# An antibody Fv against the molybdopterin synthase catalytic subunit

The binder covered a patch of the bacterial molybdopterin synthase catalytic subunit where two helices lie beside a pair of strands. This surface mixed exposed aromatic and aliphatic side chains with several acidic ones. Both the structures and the binding effects described here came from prediction, not measurement.

Target sequence: MALKLFEVTTKPISADEVVGRLADPEVGAFTVFVGVVRNNTDGRRTLHLDYEAYPEMAEQTLAQIGAEIQERWPTVRQVAIVHRIGQQEIGETSVVIALSAAHRAELFDSLHYAIDRLKEIVPIWKKEVWTDGSVWRSEQ

Starting Fv: VH: EVQLQESGPGLAKPSQTLSLTCSVTGSSTSSDLWNWIRKFPGNKLEYMGYILFNGITNYNPSLKSQISITRDTSKNHYYLQLNSVTTEDTATYYCARKSLKDPSEIVWGTGTTVTVSS VL: DIVLTQSPASLPVSLGQRATISCRASKSVTDGYTKLLHWYQQKPGQPPKPLIYLGSNLQSGVPARFSGSGSGTDFTLNIHPVEEEDAATYYCQHFDFKSWTFGGGTKLEIK

The two are predicted to dock like this:
């Protein structure tokens, strides 16, 4: 049974748990990106974020990113991308991207690619709710 | 700005294959989601199917044996083919683009009416 | 394989009053956290015009007198106050890449 490497979930997510999905005796290095909800977007105080998605299509496009990475950087052994949807508070983890390989050489450029590609093709978007009651919607 | 325009024969005979073209400007058919919808006399709307940015198609199960959606990315067109039409396929046909990254963004063509009649 | 049932099919309303249109799904269209239900307005000779996306979000350029609410299987479009230009047919619509459907429509008529 393969672990689920590309996941959209309403449950809290942990970088350690996602990295653990990539455990393998031949792995000598990981790179990990952790996206978190932060305060002060555009000078306003953030109350919370809501992430919305087409969950099944989002998982398919996350998997496509993994396949693109392994084609371009063949020493990358596995890619995991886990994104949380729903309402999230300041400091909570919204996304974890983890890549594994025997050696570090290709893990940095491939992580950068994963981050950029997620923004381009994955149908997950955020709605930022500010403390003054106003709402902003990201389409980046 | 994204614009879509349907073109088709206007009139078709029963048992023929109906072929429609959606001409797209302002966006590439190699991105996002490309849809066909039709409106029957009596004002019922029916979603027919899509072709996705990566070429994957999905069709309304009621049409699965008749429908094909394809694209030509060099011309920036996408197409509807409906086999073995009957008078019940008389409708106004719309193409539409749905953005994957902006859930508010959907752009419709102006529609083309096809009458299936002897 | 989701069926959307709109009610009423025909809705006569006086100017300035409230119009309430119901859309009921045969199973939940809230996937995870996201309300995958949209509203359209269509006038004769025009393509459908988007009004509300993802349950309650107003499309750009749509007047604030339109609002959407609901979750799960039960959704509502409200128009208040109704103006003459609101005479049209209104459709709810669900889409999640594996299932899509339109409601049967509600024809709003000004009395």

Binder residues are marked HC (heavy chain) or LC (light chain), and unmarked residues belong to the target. Numbering is sequential along each chain and follows no antibody scheme.

At the start, the light chain lay across the strand and helix running from D50 to M57. HC CDR-H2 followed that helix through M57, T61 and Q64, while CDR-H3 reached Y54, E120 and W125. Each mutant was compared with the parent sequence, meaning the best design up to that point.

## CDR-H3 near E120 and W125

The first mutant combined HC D102G with LC G32D, at two positions with no steady target contact. The pair was expected to hurt binding and was dropped. HC G102 only grazed W125, LC D32 found no partner, and HC K98 lost its hydrogen bond to Y54. A looser CDR-H3 or added negative charge near an acidic surface could have been responsible.

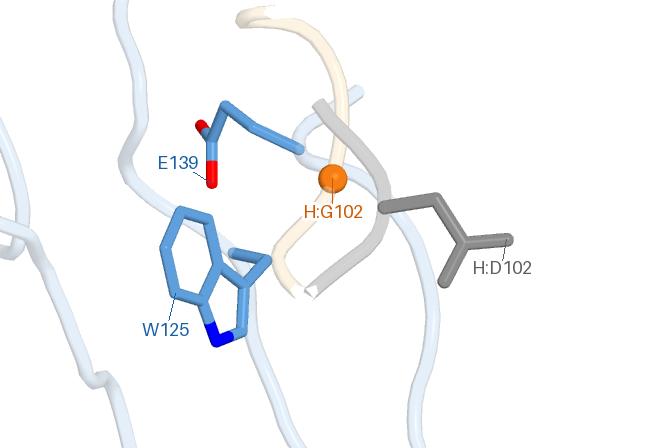
HC D102G near target W125 and E139, with the old side chain gray, the new one orange and target residues blue. Here and below, any dashes link polar atoms that lie close in one sampled model; the text counts only contacts that most of the models share.

HC K101T shortened a lysine that had packed against E120. This mutant was more likely to bind, by the model, and became the parent sequence. The threonine rested on I121, although HC K98 lost its contacts with Y54 and LC Y33 left G86. A compact, branched side chain may have suited this partly hydrophobic spot better than a flexible lysine, which had formed no salt bridge there.

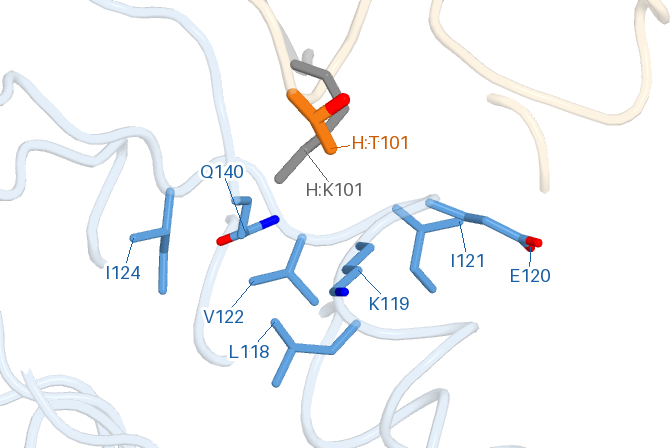
HC K101T beside target residues K119, E120, I121 and V122.

## CDR-H2 against M57

HC L52W put a large indole in place of the leucine lying on M57. It was expected to hurt badly. The tryptophan touched M57, Q60 and T61, and HC L100 gained M57, but HC F53 lost T61 and LC F97 lost Y54. The ring probably won its extra surface by displacing its neighbors.

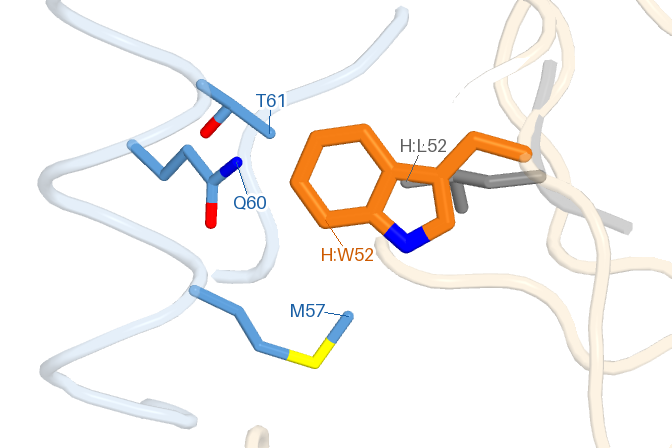
HC L52W with target M57, Q60 and T61.

HC L52F replaced the same M57 contact with a smaller aromatic ring. By the model, this mutant too was far less likely to bind. The phenylalanine sat on T61 instead of M57, while HC F53 came away from both T61 and Q64. Both rings had thus disturbed the next residue, which suggested that leucine was about the right size. It stayed.

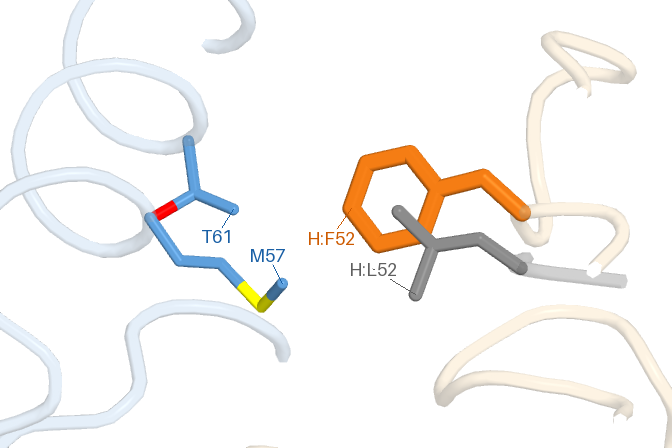
HC L52F with target M57 and T61.

## The light chain around E52 and Y54

LC T34I exchanged a threonine packed on E52 for a more hydrophobic branched residue. The substitution was expected to hurt and was not kept. Isoleucine still packed on E52, so the contacts did not explain the result, though a hydroxyl may be a better neighbor for a carboxylate.

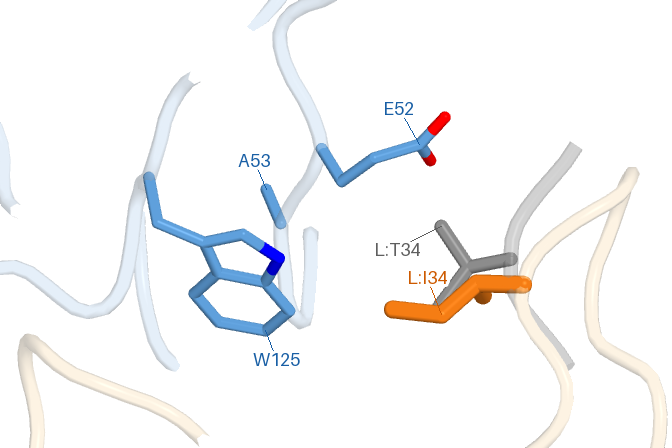
LC T34I near target E52, A53 and W125.

In CDR-L3, LC F97L removed a ring that had lain against Y54 and M57. The model made binding much less likely. Leucine kept M57 but traded Y54 for E56, and HC L100 lost I121. The change in packing therefore seemed to spread across to the heavy chain.

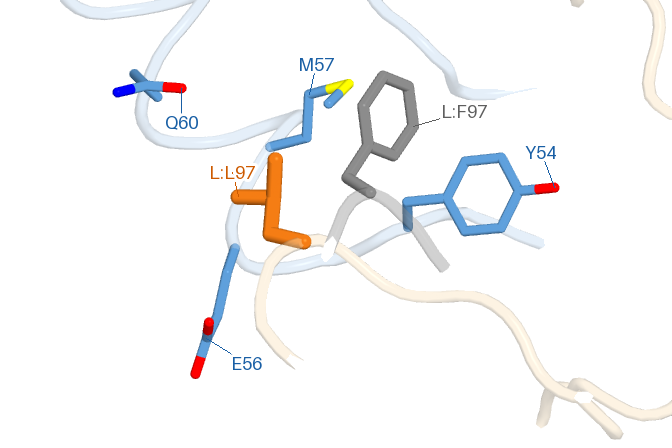
LC F97L with target Y54, E56, M57 and Q60.

## The rim and the T61–Q64 helix

HC D102K reversed the charge of a residue now touching S138, and LC G32L added a side chain where there had been no steady contact. Together they were expected to make little difference, and the parent sequence was retained. The lysine reached E139 without a salt bridge, and the leucine touched I85. These outlying contacts may have been worth little, or the two effects may have cancelled.

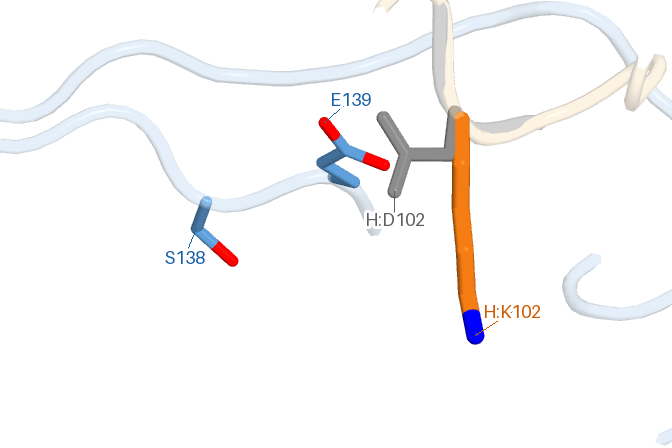
HC D102K near target S138 and E139.

HC F53T took away a ring spanning T61, Q64 and I121. Binding was expected to suffer greatly. Threonine held no steady contact, the binder shifted on the target, and HC L52 and HC L100 lost M57 and I121, respectively. Hydrogen bonds gained at Y54 and the A53 backbone did not compensate. The phenylalanine apparently steadied the Fv by bridging the two helices.

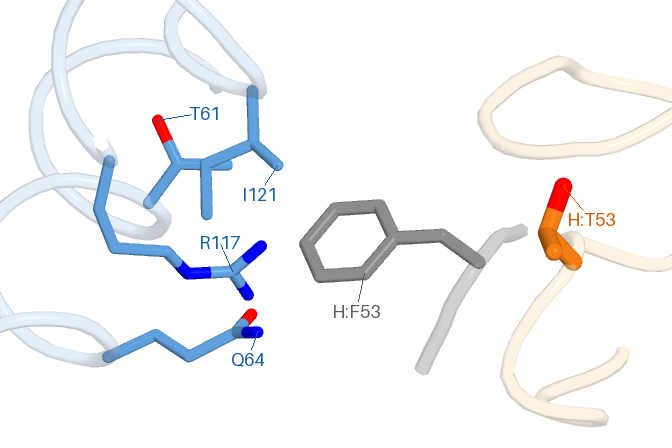
HC F53T with target T61, Q64, R117 and I121.

HC S30L enlarged a CDR-H1 residue with no steady partner on the target. By the model, the mutant was about as likely to bind as the parent sequence, and it was set aside. Leucine only brushed R117, probably burying too little surface to matter.

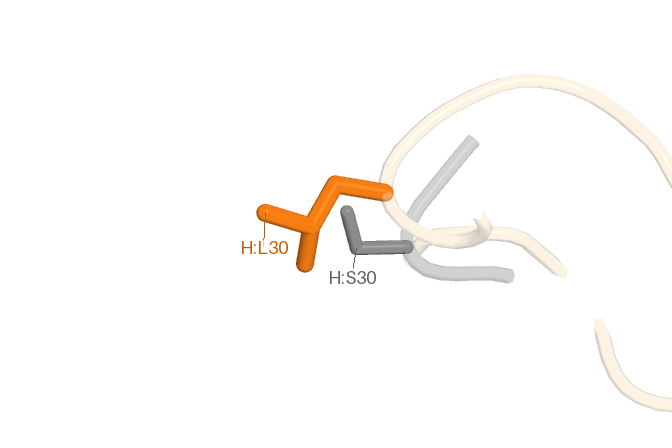
HC S30L, with no target residue close enough to be drawn.

## CDR-L3 and the E56–M57 turn of the helix

HC D102Y and LC F97W came together, replacing the aspartate on S138 and the phenylalanine on Y54 and M57. The combination was expected to hurt severely and was discarded. Tyrosine stayed on S138, while tryptophan lost Y54 and spread over E56, M57 and Q60. HC L100 gained packing on P123 and a backbone hydrogen bond to W125. Crowding by the indole was plausible, but the tyrosine could not be ruled out.

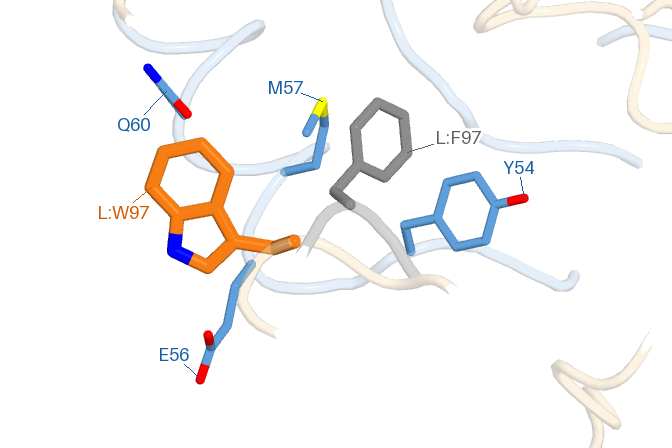
LC F97W with target Y54, E56, M57 and Q60.

LC F97A and LC K98S trimmed two adjacent residues, the ring on Y54 and M57 and a lysine salt-bridged to E56. This double mutant was expected to help, and it became the parent sequence. Alanine fitted against E56 and M57, and serine hydrogen-bonded to E56 through both backbone and side chain. HC Y50 gained M57, HC K98 regained Y54 and HC L100 reached P123, although HC T101 left I121.

Smaller side chains may have let the loop settle closer to the helix. Alanine, leucine and tryptophan at LC 97 had all given up Y54, so that loss alone could not explain their different outcomes. Neither substitution in this pair was tested separately, so the credit belonged to both together.

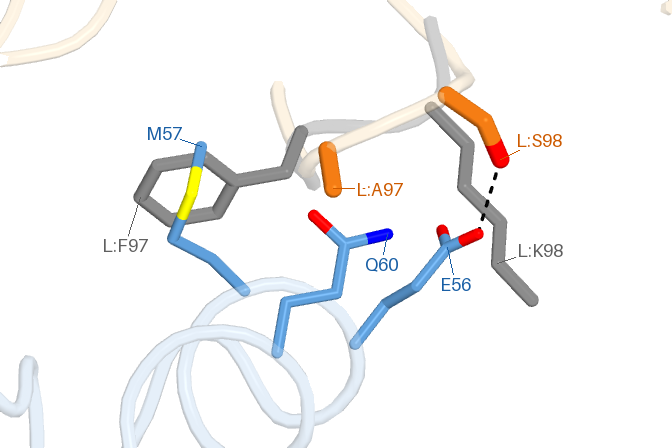
LC F97A and LC K98S near target E56, M57 and Q60, with the earlier binder laid onto the new pose.

## CDR-L1 and its heavy-chain counterparts

HC Y50R was paired with LC Y33T, replacing one tyrosine on M57 and another lying across D50, E52 and G86. The mutant was far less likely to bind, by the model, and no reliable placement on the target emerged. New contacts could therefore not be read. Either a charge beside M57 or the missing CDR-L1 ring could have been the cause.

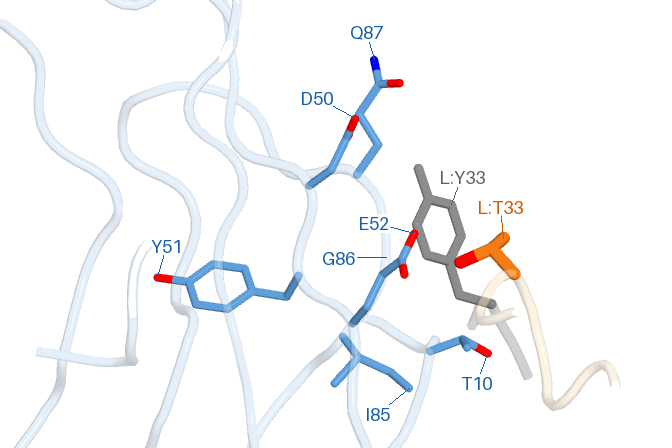
LC Y33T with target D50, E52, G86 and their neighbors.

HC F53V shrank the ring on T61, Q64 and I121, while LC G32I replaced a glycine that just reached T10. The pair was expected to hurt and was not carried forward. Valine, like threonine before it, made no steady contact. Isoleucine packed broadly on V8, T9, T10, P55 and I85, and HC S30 and HC K98 gained hydrogen bonds to R117 and Y54. These gains may have softened the loss of the ring without making up for it.

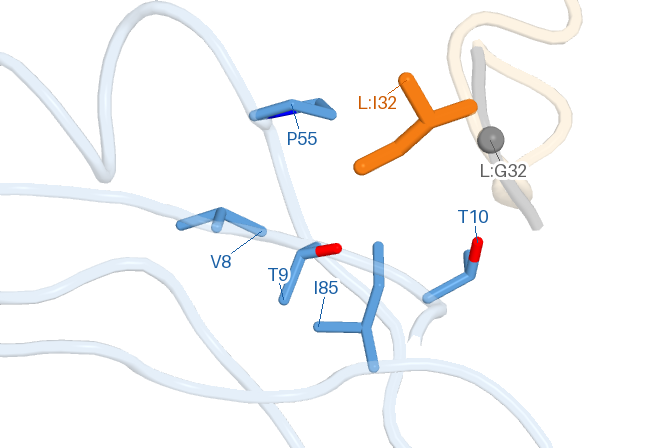
LC G32I with target V8, T9, T10, P55 and I85.

LC Y33N and LC D96I changed two light-chain loops at once. The tyrosine had covered D50, E52 and G86, and the aspartate had packed on Y54 and E56 while hydrogen-bonding to the backbone of E56 and M57. A large loss of binding was expected, and the model could not place the Fv with confidence. Asparagine lacks the tyrosine's broad face and isoleucine cannot make those hydrogen bonds, so either could have contributed.

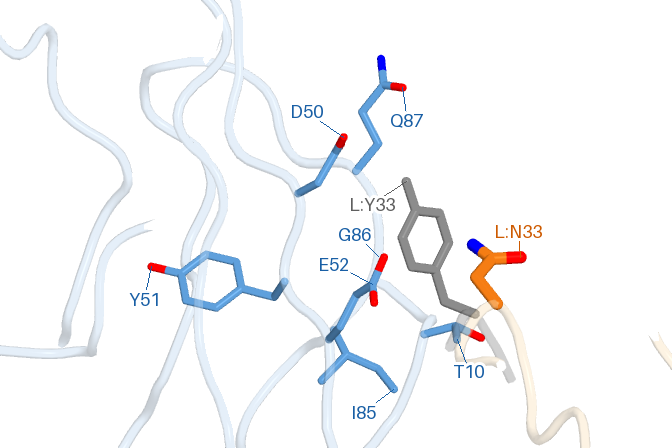
LC Y33N with target D50, E52, G86 and their neighbors.

HC T101K restored the original lysine where threonine now touched E120, and LC Y33G removed the side chain lying over D50, E52 and G86. Binding became far less likely, by the model, again without a dependable pose. Since the starting design had docked with that lysine, the glycine was the stronger suspect. Every mutant lacking LC Y33 had fared this way, although each carried a second substitution.

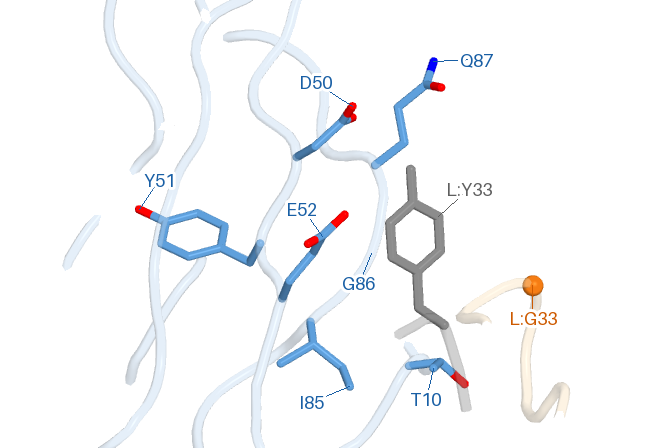
LC Y33G near target D50, E52 and G86, with the mutant laid onto the earlier design's pose.

## CDR-L2 and the base of the E56 helix

LC L58D placed a charge at a position with no steady target contact. It was expected neither to help nor to hurt, and the leucine was kept. Aspartate also found no partner, consistent with a site outside the interface.

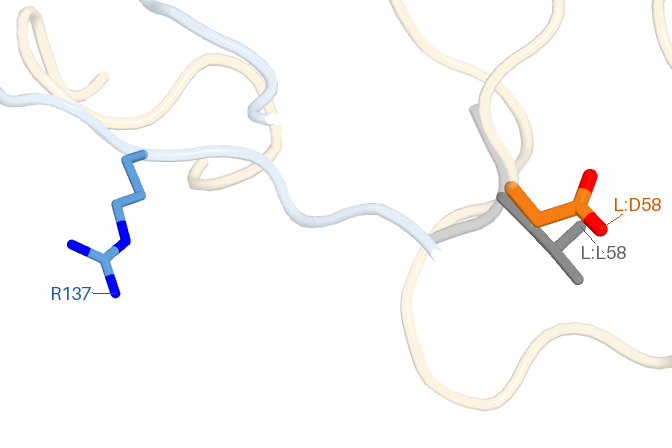
LC L58D near target R137.

LC D96N neutralized the aspartate that packed on Y54 and E56 and bonded to the E56 and M57 backbone, close to the like charge of E56. The model made this mutant less likely to bind, so the aspartate stayed. Asparagine retained only the packing on E56. A carboxylate is well suited to the free backbone amides at the start of a helix, and that benefit probably outweighed any repulsion.

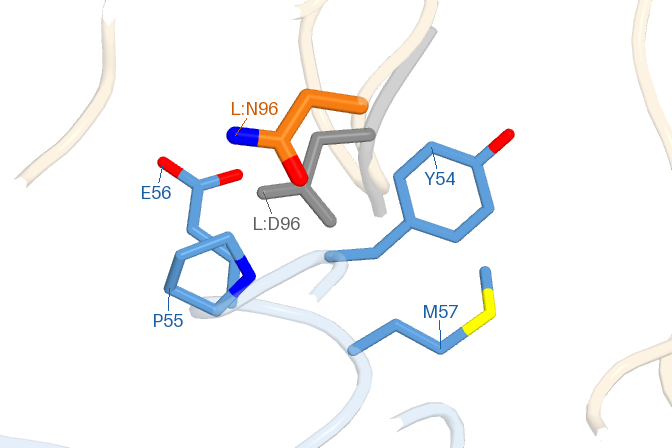
LC D96N with target Y54, P55, E56 and M57.

## The complete interface

The best design carried HC K101T, LC F97A and LC K98S. It had a confidently predicted interface and was far more likely to bind than the starting Fv, by the model.

Final Fv: VH: EVQLQESGPGLAKPSQTLSLTCSVTGSSTSSDLWNWIRKFPGNKLEYMGYILFNGITNYNPSLKSQISITRDTSKNHYYLQLNSVTTEDTATYYCARKSLTDPSEIVWGTGTTVTVSS VL: DIVLTQSPASLPVSLGQRATISCRASKSVTDGYTKLLHWYQQKPGQPPKPLIYLGSNLQSGVPARFSGSGSGTDFTLNIHPVEEEDAATYYCQHFDASSWTFGGGTKLEIK

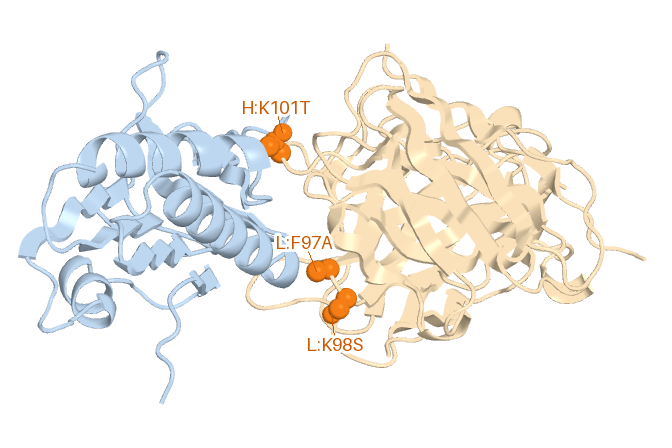
The final complex, with the target pale blue, the binder pale orange and side chains that differ from the start shown as orange spheres.

The predictions favored close hydrophobic packing around Y54 and M57, supplied by residues including HC Y50, HC L52, HC L100 and LC F95. They favored leucine over an aromatic at HC 52, and a phenylalanine at HC 53 to span T61, Q64 and I121. Near E120, threonine was preferred to lysine at HC 101.

On the light chain, the model favored an aspartate at LC 96 for the helix backbone, followed by the small alanine–serine pair against E56. Threonine was preferred to isoleucine at LC 34, and the evidence pointed, less directly, to keeping the tyrosine at LC 33 over D50, E52 and G86. The predictions argued against removing the HC F53 or LC Y33 rings and against adding bulk beside M57, and they showed no net gain from extra contacts at the rim.